Designing a minibinder against an MxaD family protein

A tryptophan sits on a strand of the target, an MxaD family protein from Mycobacteriales, amid a site of oily side chains, proline-rich loops and a few charges. The binder is a helical miniprotein of 79 residues. All structures and binding effects here are computed estimates, which only experiments could confirm.

Target sequence, possibly one domain of the protein: MPSLEAVDEAFLSSAPVRASHTISVPVSADTVWRELTNDTTLRWLAPGIKVVWGNPRSGVGAVRKIGPAVGPKVNEHYFLWEEGKRKAFYVTSVPVPVPGLRAFAEDYIVTPTDRGADFTWLWAIDGTGPIRNATPAVNAIVGFSMKRTQKYFEKLAASRV

Starting binder: DEEDEEEEDEELIEALAEAFFPDGDDDERDDFRRALREVFDYIRSYDGPEGRRLRFLVFYLLSRVFGVEFEAVAERLRR

Co-folded model of the target and the binder:
């Protein structure tokens, strides 16, 4: 499986392609965190997606695999983990080559608010020159994903009333 | 050629919308189609090899987010 470059926290702010969105949701920060770290995480975006947490499944050094239920998956290595608050990974390998892609990382931040929680999701990407023009496309993808995420948590809140 | 690419993008967008929202309402599918059109419209502004690389990145990100089997769509990108 093709490998990507290992990166760290500095890359989250220095990557030439960065897309960040913040949503406010009517569930507690603990609920958001549980949904981000359980075995069904992200299935609200795509019901056919499978997440497999490795060993360890939390903390710095945790591993996550994500992709279709059958077949090769993206491998992710967590280099930052603040339990209940923030986690960040870089992608270690992808199931097929993505021409020009060098590095890909994500940052998840959860903050309690008076009405529930704020959730921030940031994608950080670098590669060859064409990849560096991807910000508008990546921003559209992250924005849509967060629109779906907000609807999921709104439904979750309503179902618990 | 530009018209042909636009038709291919629309066919792919429709296939993805059906795959991810088979039981979704019309509004959910429309929102998804609009987001993807923005992405593909942007990519079409790039000619030749740059456009192809951006299309591969987009399909990787879509497979990452939506669980689409990347090999199943990669064939369409190798044209």
């Amino acid at each position: 499986m093709p490998s990507l470059e290992a990166v760290d926290e500095a890359f989250l702010s220095s990557a030439p392609v960065r897309a960040s969105h913040t949503i406010s949701v009517p569930v507690s920060a603990d609920t958001v965190w549980r949904e981000l770290t359980n075995d069904t995480t992200l299935r609200w975006l795509a019901p056919g997606i499978k997440v497999v947490w490795g060993n360890p499944r939390s903390g710095v050094g945790a591993v996550r695999k994500i992709g279709p239920a059958v077949g090769p998956k993206v491998n992710e290595h967590y280099f930052l983990w603040e339990e209940g608050k923030r986690k960040a990974f870089y992608v270690t390998s992808v199931p097929v080559p993505v021409p020009g892609l060098r590095a890909f990382a994500e940052d998840y931040i959860v903050t309690p608010t008076d009405r529930g929680a704020d959730f921030t999701w940031l994608w950080a990407i670098d590669g060859t020159g064409p990849i560096r023009n991807a910000t508008p496309a990546v921003n559209a993808i992250v924005g849509f994903s967060m629109k779906r995420t907000q609807k999921y948590f709104e439904k979750l809140a309503a179902s618990r009333v | 050629d530009e018209e042909d690419e636009e038709e291919e993008d629309e066919e792919l967008i429709e296939a993805l919308a059906e795959a991810f929202f088979p039981d979704g309402d019309d509004d959910e599918r429309d929102d998804f189609r609009r987001a993807l059109r923005e992405v593909f419209d942007y990519i079409r502004s790039y000619d030749g090899p740059e456009g192809r690389r951006l299309r591969f990145l987009v399909f990787y990100l879509l497979s990452r987010v939506f669980g689409v089997e990347f090999e199943a769509v990669a064939e369409r990108l190798r044209r």

The binder's third helix lies across the site, reaching that tryptophan, Trp123, while its second helix runs along the target's helical stretch around Ala137 and Phe144. Each trial makes substitutions in the current lead, the best binder so far.

Trial 1. The binder's Arg53, in helix 3, hydrogen-bonds to the target's Thr128 and rests against Pro130. Is R53I predicted to make the binder less effective?

Result: No, more effective, and R53I is carried forward. Isoleucine gives up the hydrogen bond but contacts the target's Pro99, Pro130 and Ile131, while the binder's Glu50 gains a hydrogen bond to the target's Asn133. A branched hydrocarbon probably suits this nonpolar patch better than a charge.

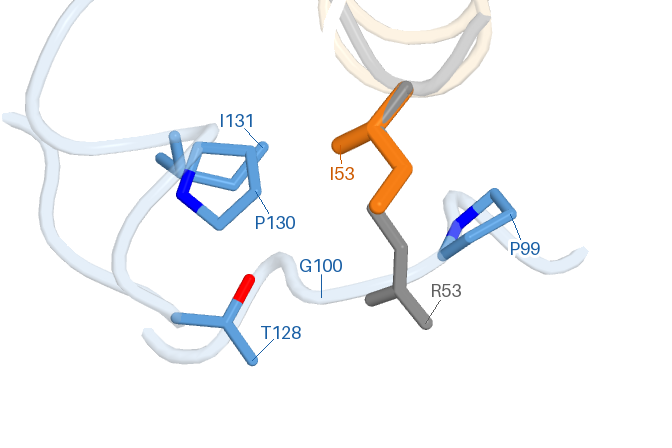
R53I near the target's Pro99, Thr128, Pro130 and Ile131, with the old side chain gray, the new one orange and target residues blue. Dashes in these pictures mark polar contacts in a single prediction; some don't hold up in repeat predictions, and the text doesn't count them.

Trial 2. The binder's Phe20 (helix 1) touches the target's Ala46, Glu38 (helix 2) grazes Ala140, and Leu54 (helix 3) meets Ala134. How do F20H, E38D and L54V alter the predicted interaction?

Result: It is diminished, and the substitutions are dropped. No reliable bound arrangement emerges, so the cause is unclear. Shortening Leu54 might loosen the packing, but that change is not isolated.

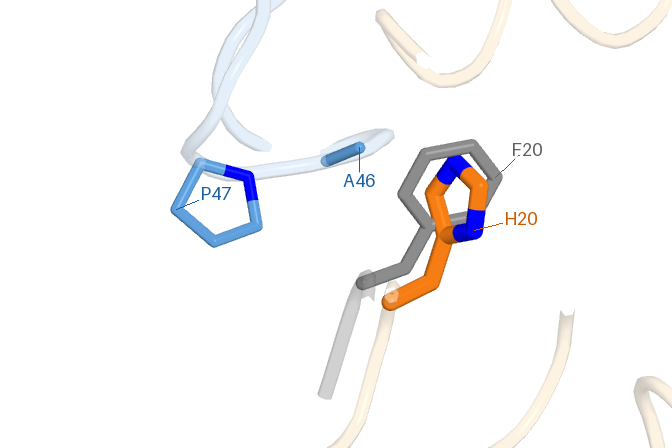
F20H beside the target's Ala46 and Pro47.

Trial 3. The binder's Tyr42 (helix 2) hydrogen-bonds to the backbone of the target's Asn133 and touches Pro136. Its loop residue Tyr46 leans on Asn133, and Tyr60 (helix 3) on Val74, Val94, Val98 and Phe104. Are Y42V, Y46M and Y60L likely to hurt binding?

Result: No, it probably stays about the same, so the current lead stands. Val42 loses the hydrogen bond but touches the target's Pro136 and Ala137, Met46 keeps Asn133, and Leu60 settles against Val94, Pro95 and Val98. New nonpolar contacts may offset the losses.

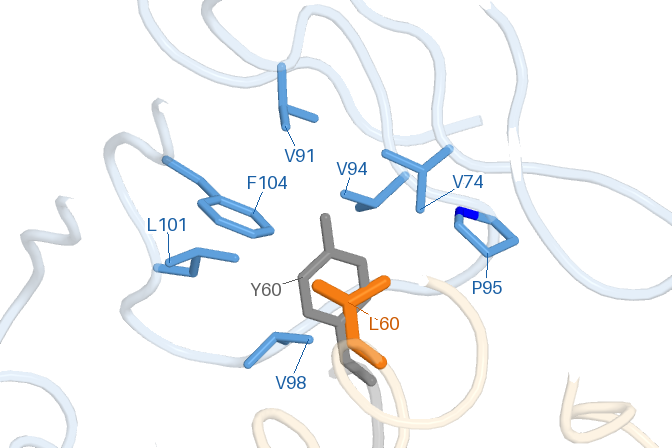
Y60L among the target's Val74, Val94, Pro95, Val98 and Phe104.

Trial 4. In helix 2, the binder's Asp31 forms salt bridges with the target's Lys147 and Lys151, and Val39 touches Ala137. In helix 3, Leu61 nestles against Phe104, Trp123 and Ile141. Do D31M, V39A and L61W make the modelled binder less effective?

Result: Yes, far less, and none is kept. The complex cannot be modelled with confidence. Tryptophan may overfill the space around Leu61, though removing a charge and shrinking Val39 could also contribute.

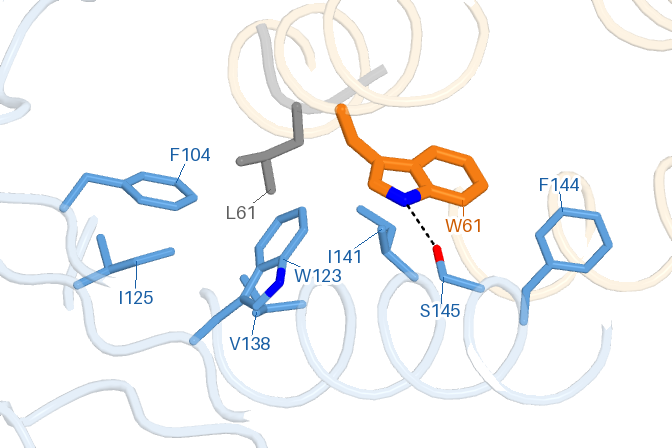
L61W amid the target's Phe104, Trp123, Ile125 and Ile141.

Trial 5. Neither the binder's Ser63 (helix 3) nor its Val68 (helix 4) touches the target consistently. What do S63R and V68D do to the predicted interaction?

Result: They enhance it, and both join the current lead. Asp68 now meets the target's Pro68, while Arg63 has no stable partner. The binder's Glu50 loses its hydrogen bond, and its Arg64 leaves the target's Ile66. These contacts do not explain the gain well, and neither substitution can be credited alone.

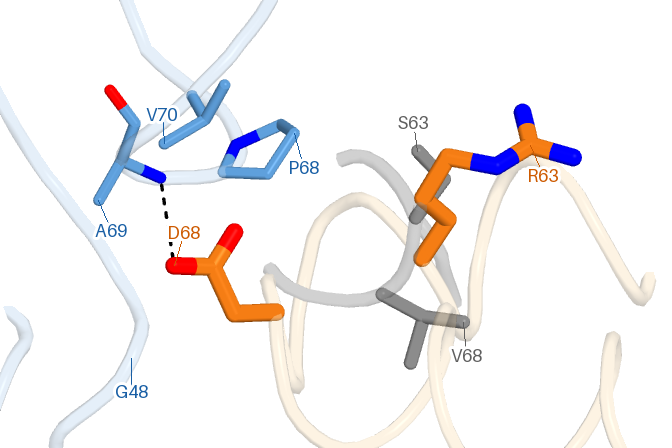
V68D and S63R near the target's Gly48, Pro68, Ala69 and Val70.

Trial 6. The binder's loop residue Phe21 lies against the target's Phe144 and Arg148. The binder's Arg64 (helix 3) forms salt bridges with Glu76 and Glu106 and touches Phe104, close to the like charge of the target's own Arg64. Would F21L and R64K be expected to hurt binding?

Result: Yes, severely, and both are discarded. With no dependable model of the complex, the loss could come from the missing aromatic ring, the altered charged group or both.

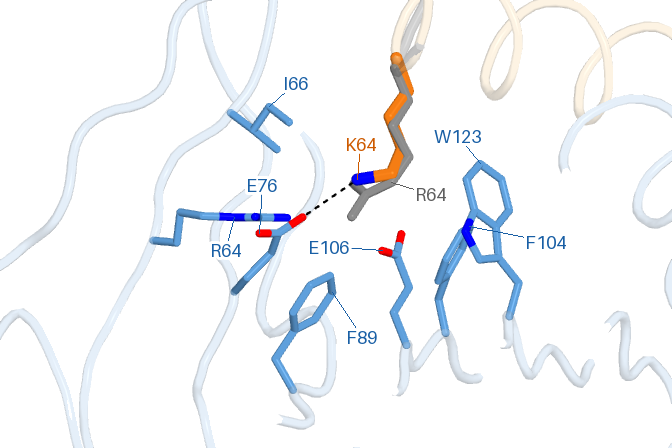
R64K near the target's Arg64, Glu76, Glu106 and Trp123.

Trial 7. The binder's Phe21 and Arg64 start from those same contacts, and its Tyr46 rests on the target's Asn133. Do F21L, Y46H and R64K render the binder less effective in the prediction?

Result: Yes, much less, so the current lead is unchanged. Leu21 only brushes the target's Arg148 and no longer reaches Phe144, and His46 has no lasting contact. Lys64 retains both salt bridges. Lost aromatic packing is a plausible part of the cost.

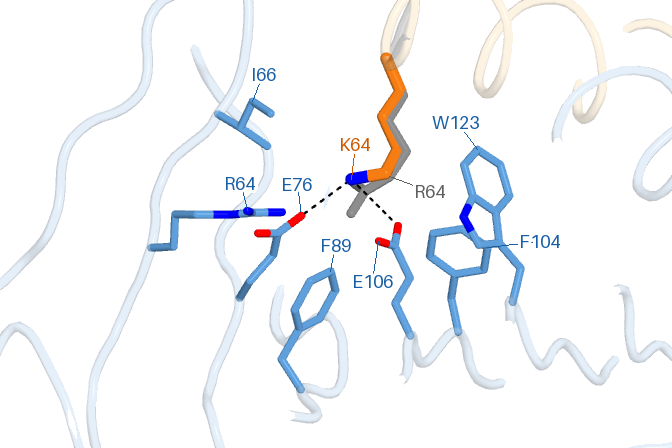
R64K with the target's Glu76, Phe104 and Glu106.

Trial 8. In the current lead, the binder's Phe20 has no regular target contact, and Val58 (helix 3) just grazes the target's Ala137 and Ile141. How do F20V and V58L change the computed interaction?

Result: They leave it essentially unaltered and are not kept. Val20 skims the target's Arg148 and Leu58 skims Ile141. Elsewhere, the binder's Leu61 reaches Val138, and its Asp68 and Glu69 reach Gly48, without evident benefit. Neither new side chain seems to engage the target firmly.

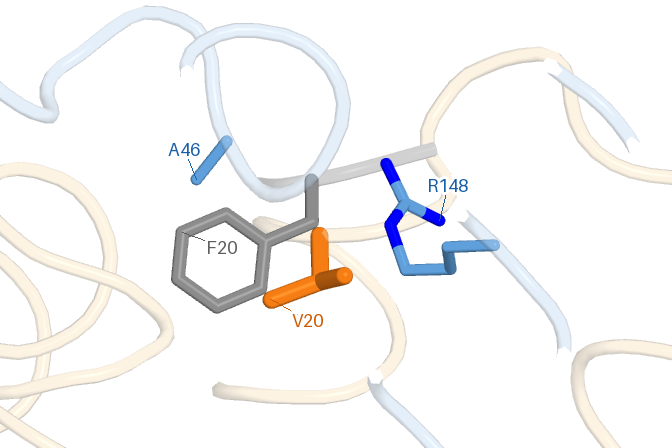
F20V with the target's Ala46 and Arg148.

Trial 9. The binder's Arg64 pairs with the target's Glu76 and Glu106 and touches Phe104. Is R64K alone likely to hurt the interaction?

Result: Yes, it likely does, and arginine stays. Lysine keeps the same partners, so the contacts do not explain the loss. Arginine's broader charged group may span the glutamates better in this particular binder.

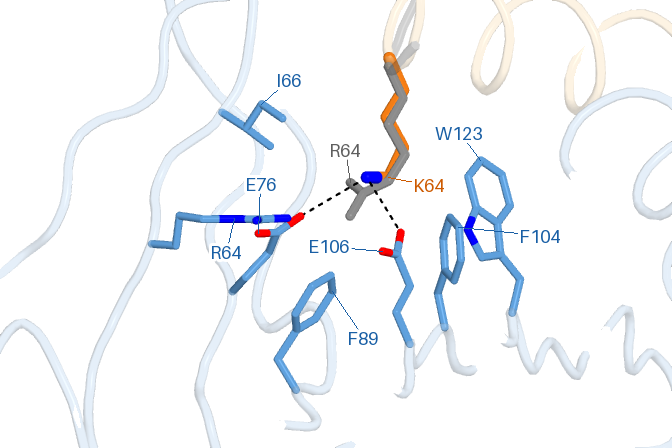
R64K among the target's Arg64, Glu76, Phe104 and Glu106.

Trial 10. The binder's Ala35 (helix 2) touches the target's Phe144, Tyr46 touches Asn133, and Tyr60 touches Val94 and Val98. Are A35E, Y46D and Y60K predicted to make the binder less effective?

Result: Yes, far less, and all are dropped. No trustworthy complex is obtained. Each substitution puts a charge against an uncharged surface, where shedding water is probably costly, but their shares cannot be separated.

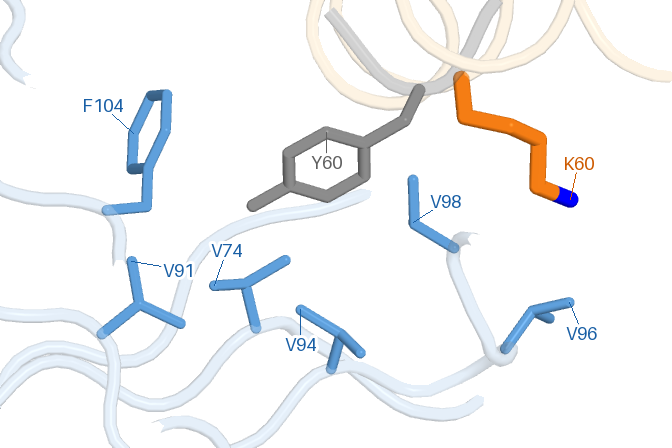
Y60K, laid onto the earlier design's pose, near the target's Val94, Val98 and Phe104.

Trial 11. The binder's Tyr46 lies against the target's Asn133. How does Y46H by itself alter the modelled interaction?

Result: It is diminished, and tyrosine stays. Histidine makes only glancing contact with Asn133. Since methionine keeps that contact in trial 3, the position may need reach and nonpolar surface more than a ring.

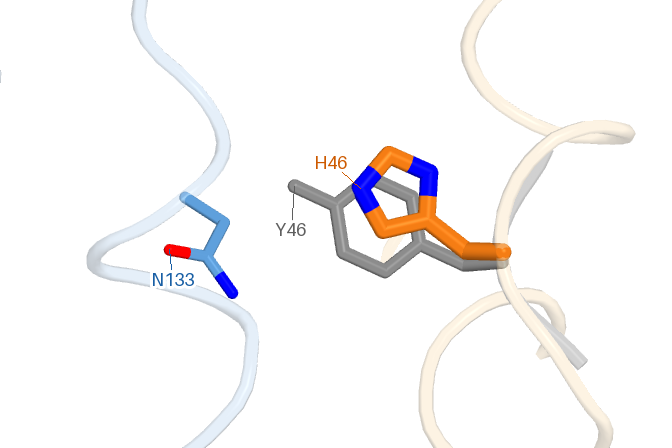
Y46H beside the target's Asn133.

Trial 12. The binder's Glu38 brushes the target's Ala140, and Leu54 fits against Pro130 and Ala134. Should we expect E38N and L54Y to hurt binding?

Result: Yes, badly, and neither is kept. The binder has no well-defined placement. Tyrosine may be too large here, and together with trial 2 this hints that leucine is a close fit. Both trials also change Glu38, however, so either position could be responsible.

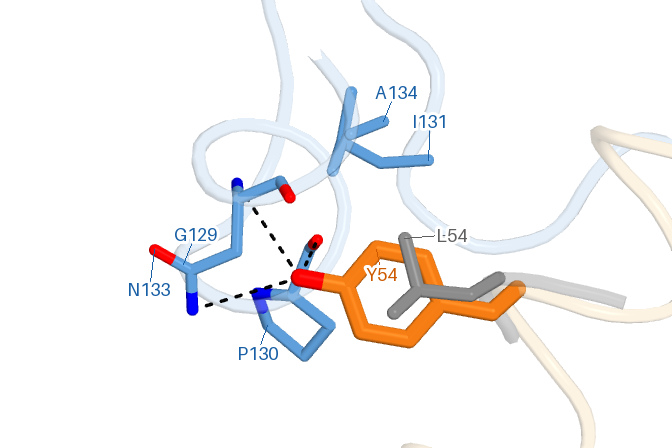
L54Y near the target's Pro130, Ile131, Asn133 and Ala134.

Trial 13. In the current lead, the binder's Asp31 only skims the target's Phe144 and Lys151. Does D31P lower the binder's predicted effectiveness?

Result: Yes, and it is discarded. Pro31 grazes the target's Lys147, and the binder's Phe21 loses its contact with Phe144. Proline lacks a backbone hydrogen-bond donor and may distort helix 2. It also removes a negative charge near the target's lysines.

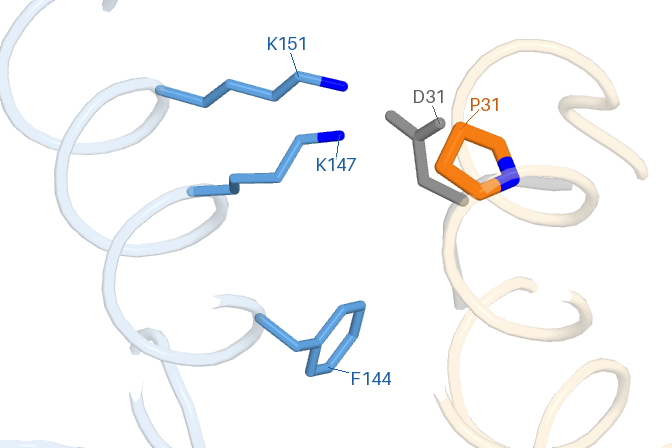
D31P near the target's Phe144, Lys147 and Lys151.

Trial 14. Along helix 3, the binder's Val58 grazes the target's Ala137 and Ile141, Tyr60 touches Val94 and Val98, and Arg64 meets Glu76, Glu106 and Phe104. How do V58F, Y60L and R64K alter the predicted interaction?

Result: It is greatly enhanced, and all three are carried forward. Phe58 presses against the target's Ala137 and Ile141, Leu60 adds Pro95, and Lys64 adds Val74 and Trp123 while keeping its salt bridges. The binder's Leu57 shifts from Val98 to Leu101, and its Leu61 gains Val138. Because R64K alone is unfavorable, the helix may be seating differently with these neighbors. Phe58 plausibly fills a gap, but no trial isolates its share.

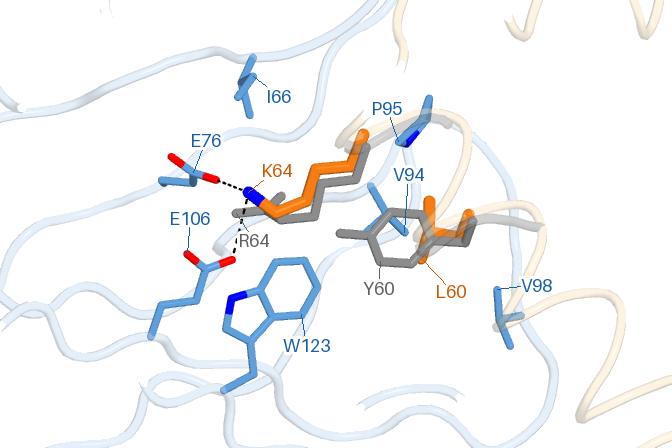
R64K and Y60L with the target's Glu76, Val94, Pro95, Val98, Glu106 and Trp123.

Trial 15. The binder's Gly24 (loop) and Ala35 have no persistent target contact in the current lead, while Phe56 (helix 3) touches the target's Val98. Are G24D, A35M and F56K likely to hurt binding?

Result: No, it probably stays much the same, and they are not adopted. Asp24 finds no partner, Met35 reaches the target's Ala140 and Phe144, and Lys56 still touches Val98. The binder's Glu28 gains a salt bridge to Arg148. These contacts may be too peripheral to matter, or their effects may cancel.

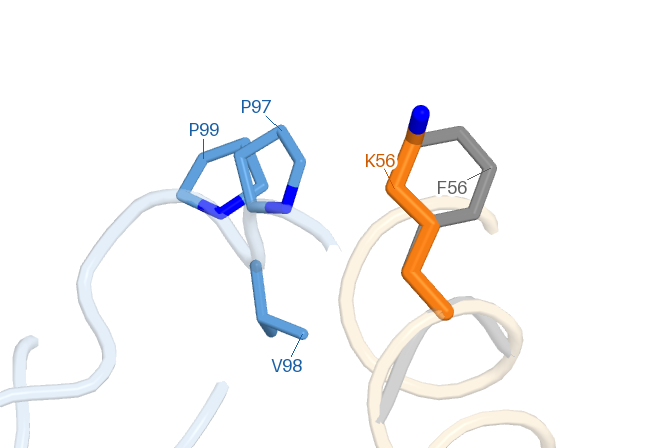
F56K beside the target's Pro97, Val98 and Pro99.

Trial 16. The binder's Phe58 sits against the target's Ala137 and Ile141. Does F58W make the modelled binder less effective?

Result: No, about equally effective, so phenylalanine stays. Tryptophan keeps both partners, while the binder's Phe56 regains the target's Pro99 and its Leu62 loses Ile141. There appears to be room for the larger ring but no reward for it.

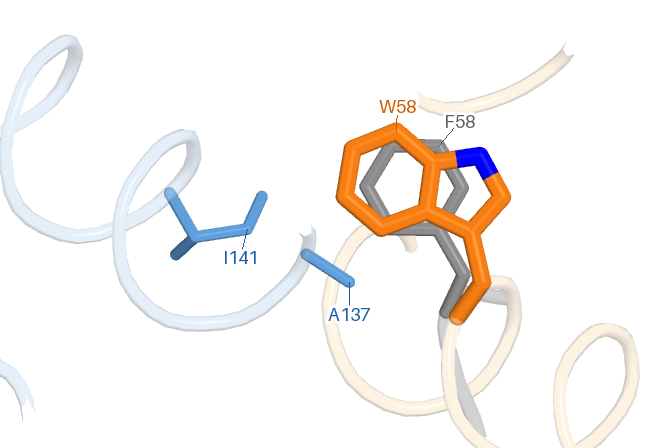
F58W with the target's Ala137 and Ile141.

Trial 17. The binder's Phe56 rests on the target's Val98. What does F56A do to the computed interaction?

Result: It leaves it about the same and is not adopted. Even alanine touches Val98. With lysine also tolerated in trial 15, the ring at this position appears to contribute little.

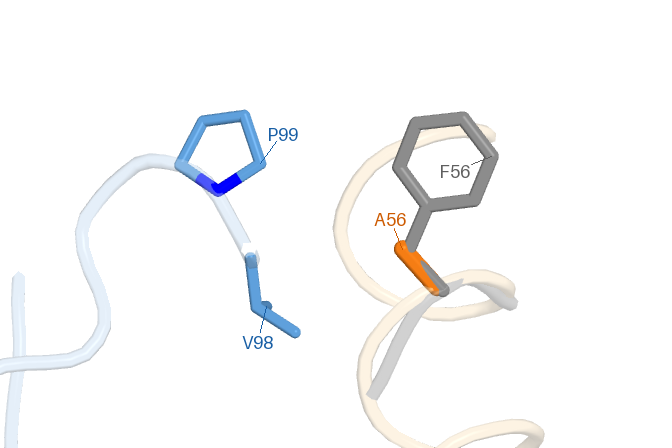
F56A beside the target's Val98 and Pro99.

The best design overall comes from trial 14 and carries R53I, V58F, Y60L, S63R, R64K and V68D. It is predicted to bind far better than the starting binder, with a confidently modelled interface.

Final binder: DEEDEEEEDEELIEALAEAFFPDGDDDERDDFRRALREVFDYIRSYDGPEGRILRFLFFLLLRKVFGDEFEAVAERLRR

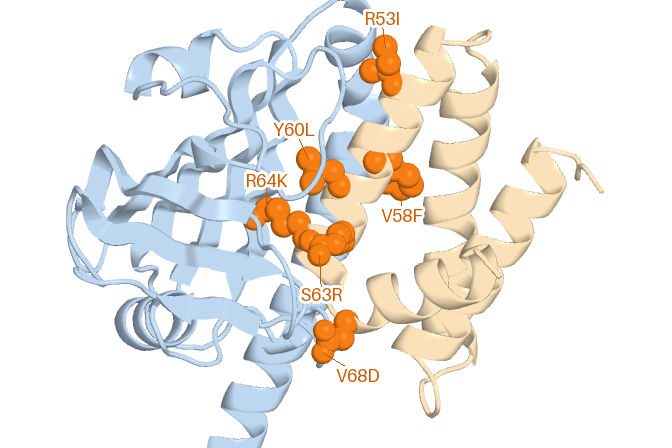
The final complex, with the target pale blue, the binder pale orange and side chains that differ from the start as orange spheres.

The predictions favor a largely nonpolar face on the binder's helix 3. That means a branched hydrocarbon at 53 against the target's Pro99, Pro130 and Ile131, leucines at 54, 57 and 61, and a nonpolar residue at 60 against Val94 and Val98. An aromatic ring, phenylalanine or tryptophan, suits position 58 over Ala137 and Ile141. Position 64 supplies a positive charge for the target's Glu76 and Glu106, with arginine preferred in the earlier setting and lysine succeeding alongside Phe58 and Leu60.

Around this core, the predictions favor keeping the binder's Phe21 on the target's Phe144 and a sizeable uncharged residue at 46 on Asn133. The binder's Arg63 and Asp68 help as a pair, and both touch the target's Pro68 in the final model. Position 56 is permissive. Proline at 31, histidine at 46 and R64K on its own are each predicted to weaken binding. Leucine at 21, bulky rings at 54 or 61, and charges at 35, 46 or 60 are also best avoided, though that evidence comes only from combined substitutions.